The starting design is a 94-residue minibinder that lays its third and fourth helices against its target, a bacterial DUF7662 domain-containing protein. Everything said here about structures and outcomes comes from model predictions, and none of it from experiment.

Here is the target: MDKYLPLFNYLKSIKNNNISLFFTEIEEIINAELPISAYKYREWWSNGENSRHSQTFSWRDCGWQVDKVDFNNKKVYFEKKFD

And here is the starting binder: QNEENLSPKEKKEDRKRYEESKVRSLKKLEEGGEGGLEEGKELVKNAPLLEKGLMEAILFFEQVRDMANPETKPDIDETLQVLYNRFDKARAAQ

The predicted pose of the binder on its target:
Amino acid sequence: MDKYLPLFNYLKSIKNNNISLFFTEIEEIINAELPISAYKYREWWSNGENSRHSQTFSWRDCGWQVDKVDFNNKKVYFEKKFD
Amino acid sequence: QNEENLSPKEKKEDRKRYEESKVRSLKKLEEGGEGGLEEGKELVKNAPLLEKGLMEAILFFEQVRDMANPETKPDIDETLQVLYNRFDKARAAQ
């Protein structure tokens, strides 16, 4: 089972055009810890086609993208991609 | 050394070696063997010196860790710590 499938299912169910999640809320959703890179590096949250990691599929494939990451508050902001 | 000193050919060869090593590591992990760990250690030795290549290696090994047997996770974590340290130093030098 894909570690990030629960995050995909969660985001797929959201009807709002914007949502923010604390990193710990994501960990609760996936029932696992996020890797160190999620807490330290913007690159882990990349939306780009150059990312082949399973976490990117969890938001990109259901129509979301990462808008920004607040590493000080450990919070990520998702926005719905149009079309 | 930084990415501005590498020729286009050297960048392409580094990327090719890295991608080939990644495929080998995943194959060995799928076979359930310790060979994936040894291939991972060799990948660290050959990791590109460039910041981008180090980040790609980090992200790859975190994915490998998610697939690994519990007994191999400590060795993967050791590899990751080396990569984080190298990446942080490379980024700080900019």

Along the binder's third helix, M55 rests against the target's Y41 and E43, and L59 against its W44 and H53. Further on, E62 hydrogen-bonds to the target's S37, Q63 to its H53, and D66 forms a salt bridge with its K3. From the fourth helix, Y84 and F87 gather around the target's Y41, while D88 and R91 pair with its K40 and E43. The first helix passes the target's R52. Each candidate is built on the best design so far, the incumbent, and judged against it.

We begin with E to R at position 42 and Q to E at position 63. E42, in the second helix, has no lasting contact with the target, while Q63 hydrogen-bonds to the target's H53. Predicted affinity rises, and this candidate becomes the incumbent. R42 stays clear of the target, but E63 now leans on H53 as well as bonding to it, and adds hydrogen bonds to the target's S54. Near the binder's N-terminus, E3 and L6 engage the target's N50, and K11 pairs with its E49. A carboxylate may be the better hydrogen-bond acceptor for this loop, though neither substitution is tested alone.

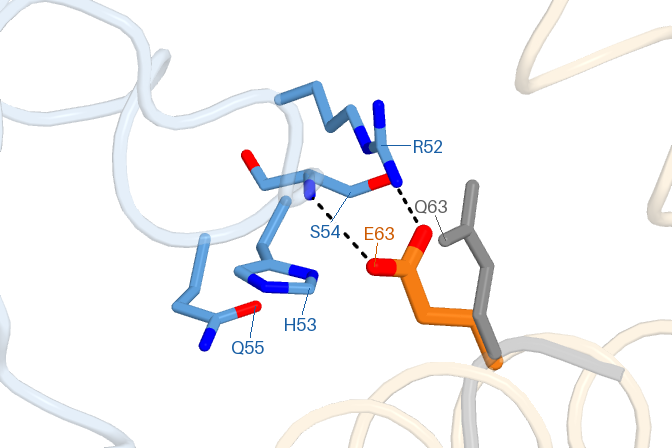
Q to E at position 63, with the old side chain in gray, the new one in orange, and the target's R52, H53, S54 and Q55 in blue. Each close-up shows one of several predicted models, with close polar atoms joined by dashes; the text counts only contacts that most of the models share.

Next come M to F at position 55 and F to L at position 87. Both old residues touch the target's Y41, and M55 also touches its E43. Predicted binding is essentially unchanged, so the incumbent stays. F55 extends to the target's W44, L87 still meets Y41, and E63 loses its bonds to S54. This patch seems to accept more than one arrangement of sizeable hydrophobic groups.

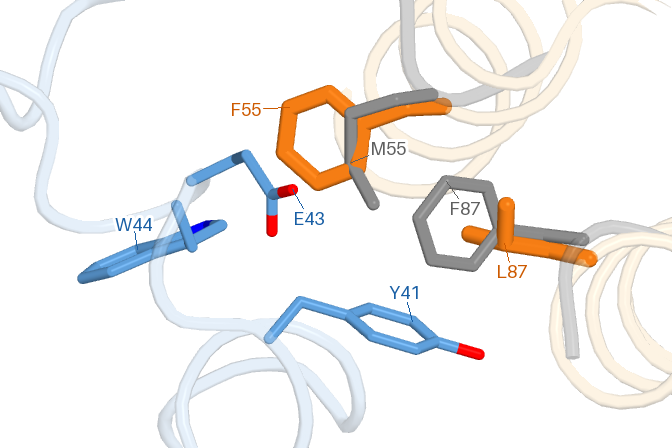
M to F at position 55 and F to L at position 87, with the target's Y41, E43 and W44.

Now take E to A at position 56 and R to I at position 91. In the incumbent, E56 hydrogen-bonds to the target's H53 and R91 pairs with its E43. The combination is predicted to be deleterious. Neither new side chain keeps hold of the target, and the links from the binder's E3 and K11 disappear. Losing polar partners is a plausible cause, but we cannot divide the cost between the positions.

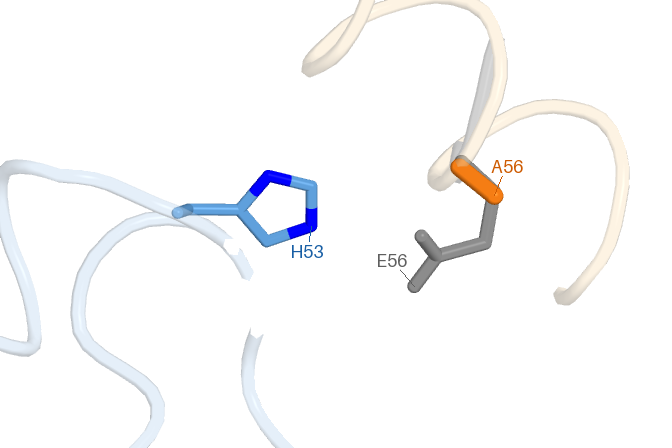
E to A at position 56, beside the target's H53.

Another candidate carries E to S at position 63 and Y to E at position 84. E63 engages the target's H53 and S54, and Y84 lies against its I36 and Y41. Predicted affinity is far lower. S63 makes no persistent contact, E84 keeps only Y41, and the binder shifts, giving up the contacts of E3, L6 and K11. Serine is probably too short to reach the loop, and a charged glutamate is a poor replacement for a ring beside isoleucine. Either could be responsible.

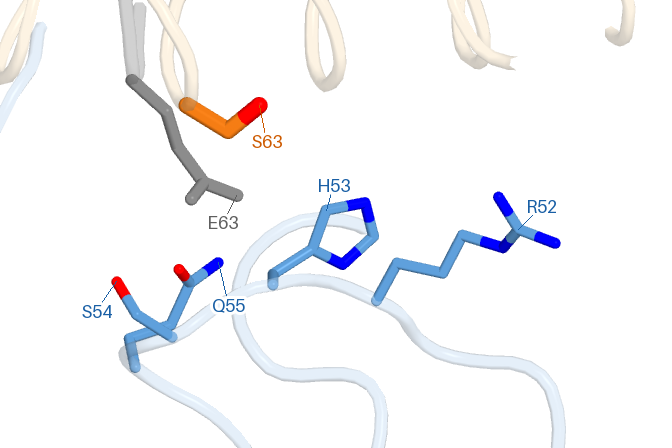
E to S at position 63, with the target's R52, H53, S54 and Q55.

In the first helix, we have D to S at position 14, where the aspartate forms a salt bridge with the target's R52. The substitution is predicted to be neutral and is not kept. Serine only grazes R52, which suggests the bridge contributes little, as is common for charge pairs exposed to water.

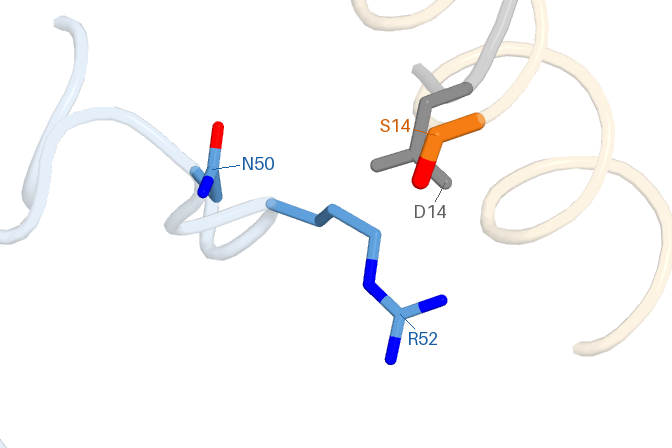
D to S at position 14, near the target's N50 and R52.

Consider E to S at position 62 with F to W at position 87. E62 lies against the target's P35 and S37, hydrogen-bonding to both the side chain and backbone of S37, while F87 touches its Y41. Predicted binding is sharply reduced. The binder can no longer be placed reliably, so there are no new contacts to read. Serine may fall short of S37, or tryptophan may crowd Y41.

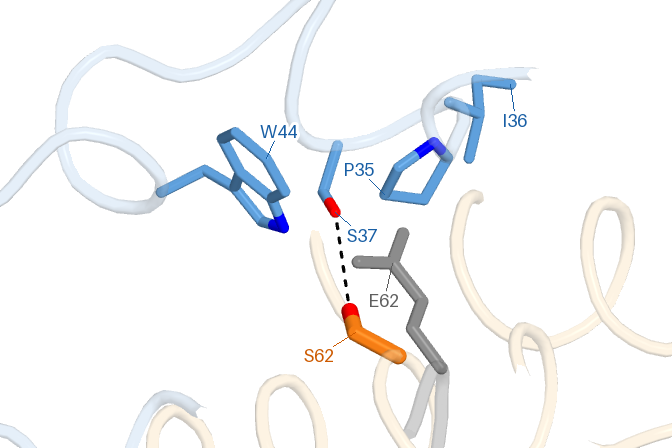
E to S at position 62, with the target's P35, I36, S37 and W44.

Then come L to M at position 59 and R to N at position 91. L59 sits against the target's W44 and H53, and R91 pairs with its E43. Predicted affinity holds about level, and the incumbent stands. Methionine preserves the leucine's contacts, while asparagine lets go of E43. The binder's E56 settles against H53 as E63 loosens from H53 and S54. The R91 salt bridge therefore looks dispensable, unless methionine is compensating for it.

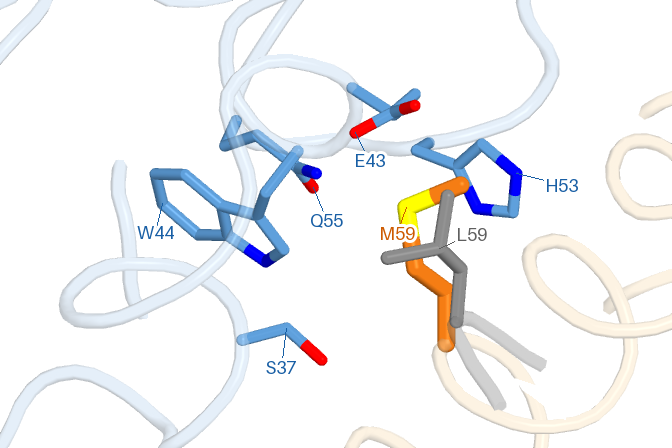
L to M at position 59, among target residues including W44 and H53.

The next candidate combines D to E at position 14 with L to K at position 59. D14 pairs with the target's R52, and L59 touches its W44 and H53. This time predicted affinity falls. E14 misses R52, and K59 retains W44 but loses H53. The binder moves, bringing M55 to the target's W44 and F87 to its E43, while E3, L6 and K11 detach. Since position 14 tolerates serine, I suspect the lysine, which puts a charge where hydrophobic side chains fit.

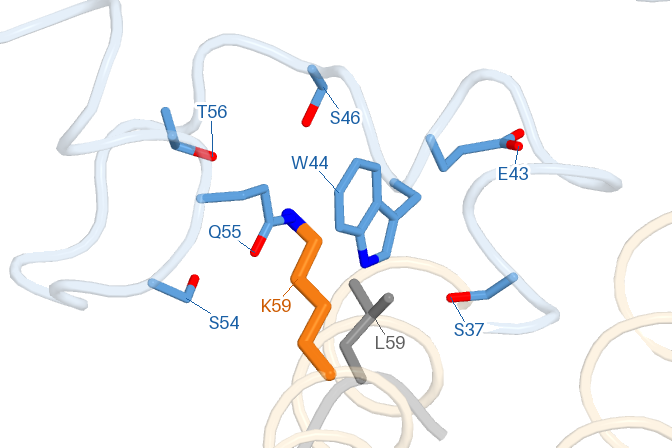
L to K at position 59, among target residues including S37, E43 and W44.

Now we pair L to P at position 6 with D to K at position 66. L6, in a loop, touches the target's N50, and D66 lies against its K3 in a salt bridge. Together they are predicted to be very harmful, and no dependable binding position emerges. Lysine facing lysine would turn attraction into repulsion, but proline also restricts the backbone, so the cause remains open.

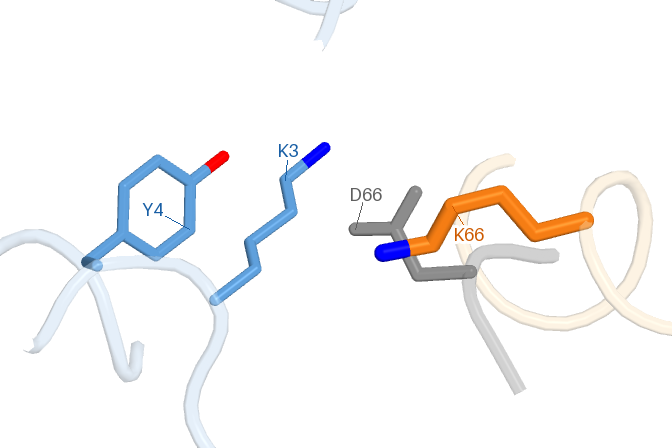
D to K at position 66, beside the target's K3 and Y4.

We turn to T to I at position 79, a fourth-helix residue with no regular target contact. Predicted binding is improved, and we have a new incumbent, which also carries R42 and E63. Isoleucine does not engage the target either, and E63 loses its bond to the backbone of the target's S54, so the contacts do not explain the gain. Isoleucine is more hydrophobic and generally suits a helix better than threonine, so it may steady the binder's own fold.

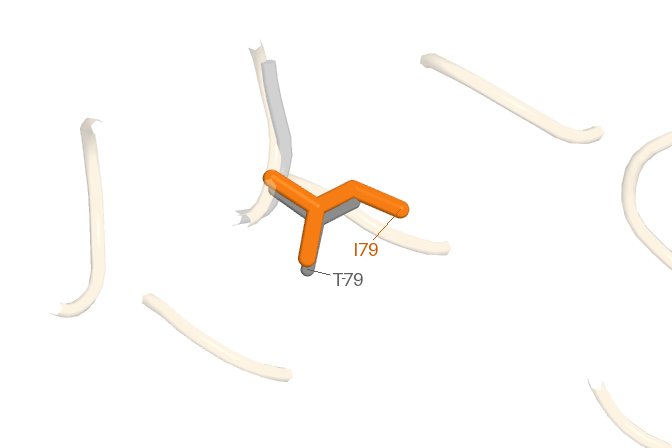
T to I at position 79, with no target residue near enough to show.

On that background comes F to Y at position 61, where the phenylalanine makes no sustained contact with the target. The change is predicted to be harmless, without earning a place. Tyrosine also stays off the interface, so its hydroxyl apparently finds nothing useful to do.

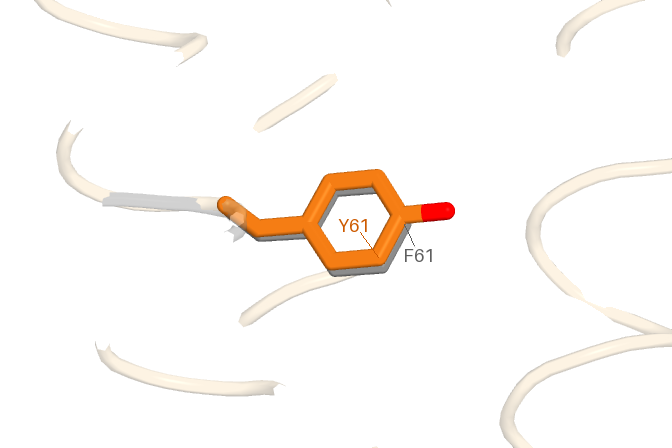
F to Y at position 61, with no target residue within drawing range.

We revisit D to S at position 14, now with I79 present and D14 still paired with the target's R52. Predicted affinity is about the same, and aspartate stays. Once more serine just brushes R52, supporting the idea that this bridge is optional.

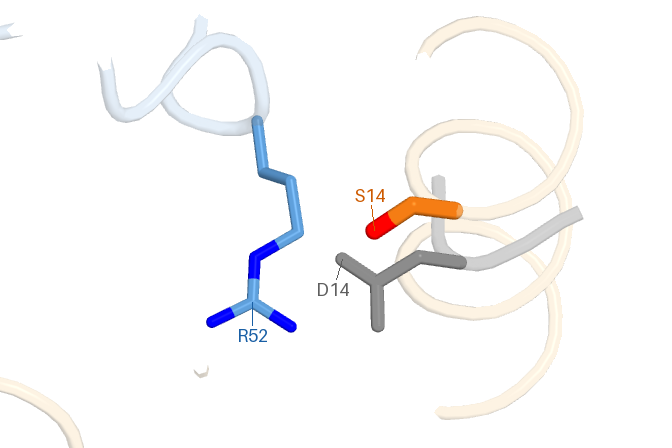
D to S at position 14, beside the target's R52.

Next is E to F at position 62, on its own. The glutamate nestles against the target's P35 and S37 and hydrogen-bonds to the latter. Predicted affinity falls steeply, and the modelled binder has no trustworthy placement. Here we can assign the loss to one substitution. Phenylalanine cannot make those hydrogen bonds, and its ring may be too bulky for the site.

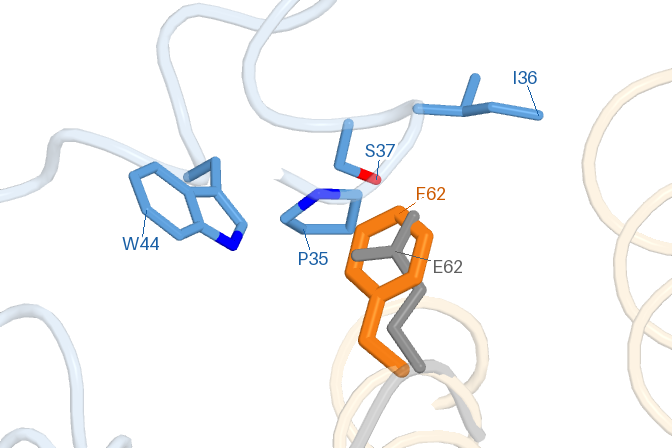
E to F at position 62, overlaid on the incumbent's pose, with the target's P35, I36, S37 and W44.

Then we have E to Q at position 62 with F to Y at position 87, replacing the residues that meet the target's P35 and S37, and its Y41, respectively. The pair is predicted to be strongly deleterious. Q62 still touches P35 and hydrogen-bonds to S37, but loses the backbone bond. Y87 keeps Y41 and adds a hydrogen bond to the target's E43. All the replacements tried at position 62 remove a carboxylate, which suggests that this group matters, though tyrosine could share the blame here.

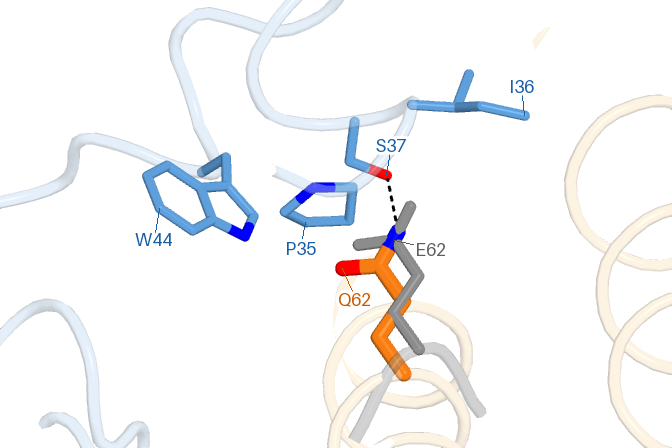
E to Q at position 62, with the target's P35, I36, S37 and W44.

In a binder loop, we try N to D at position 69, where asparagine has no stable target contact. Predicted binding is much as before, and the incumbent remains. Aspartate finds no partner either, so the added charge is probably too remote to matter.

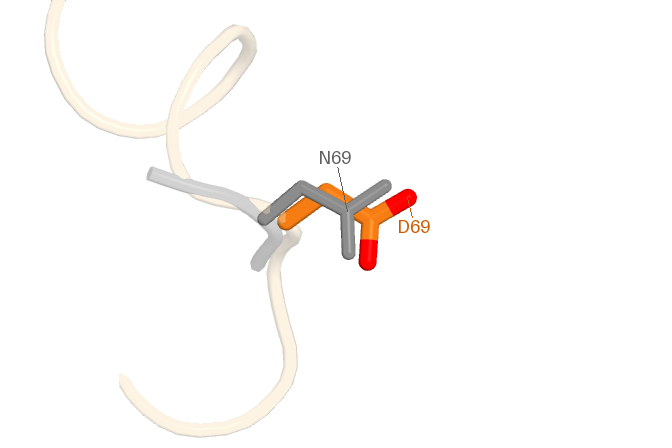
N to D at position 69, with no target residue close enough to appear.

Now take M to S at position 55 and R to H at position 91. M55 touches the target's Y41 and E43, and R91 pairs with that same E43. Predicted affinity is much lower. S55 retains E43 but loses Y41, H91 disengages, and the binder's D88 comes to rest against Y41. Because the R91 bridge was lost earlier without apparent cost, the likelier cause is the missing hydrophobic bulk at position 55, although it is not isolated.

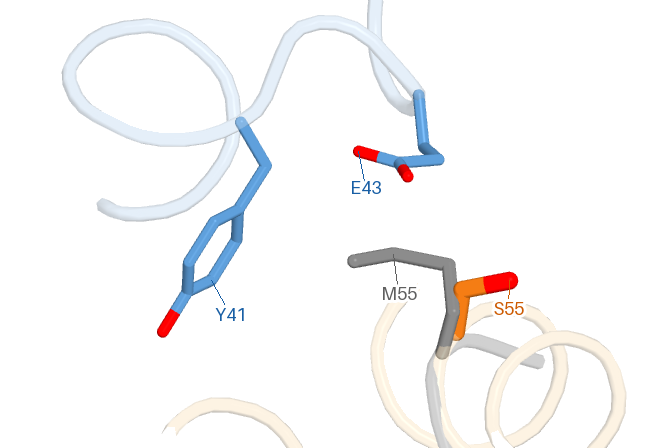
M to S at position 55, beside the target's Y41 and E43.

Another candidate joins F to Y at position 61 with P to E at position 70, in the fourth helix. Neither old residue has a consistent target contact. The result is predicted to be neutral, and neither substitution is adopted. Both new side chains remain off the interface, which probably explains the indifference.

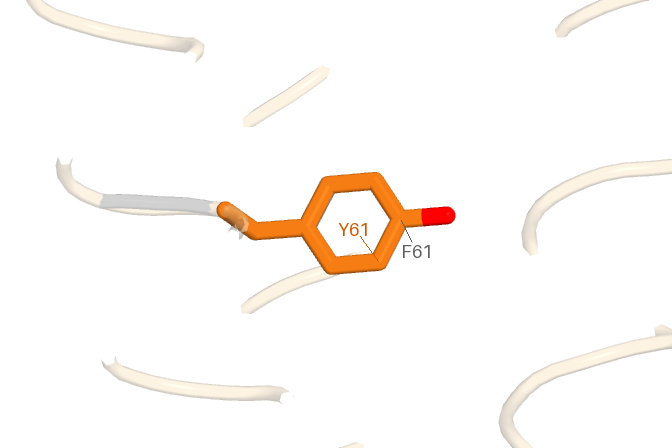
F to Y at position 61, with no target residue nearby to draw.

The best design overall is thus the one with E to R at position 42, Q to E at position 63 and T to I at position 79. Its predicted affinity is far higher than that of the start, and its interface is modelled with confidence.

Here is its sequence: QNEENLSPKEKKEDRKRYEESKVRSLKKLEEGGEGGLEEGKRLVKNAPLLEKGLMEAILFFEEVRDMANPETKPDIDEILQVLYNRFDKARAAQ

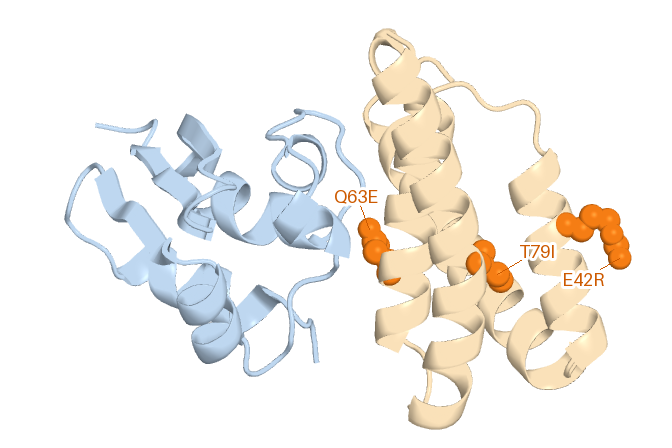
The final complex, with the target in pale blue, the binder in pale orange, and side chains that differ from the start as orange spheres.

So what does this target want? The predictions favor glutamate at binder position 62, bonding to the side chain and backbone of the target's S37. They also favor glutamate at 63 beside the target's H53, which the binder's Y18 and E56 engage too in the final model. The bonds from E63 to S54 appear optional. Across the target's I36, Y41 and W44, they favor substantial hydrophobic side chains: methionine or phenylalanine at 55, leucine or methionine at 59, tyrosine at 84, and phenylalanine or leucine at 87. Aspartate at 66 suits the target's K3, and D88, never varied, pairs with its K40. Much of this rests on paired substitutions, whereas isoleucine at 79, away from the interface, is predicted to be helpful by itself.

The salt bridges from positions 14 and 91 look negotiable. What the predictions argue against is replacing E62, shrinking 55 or 63 to serine, placing a charge at 59 or 84, or setting a positive residue opposite the target's K3.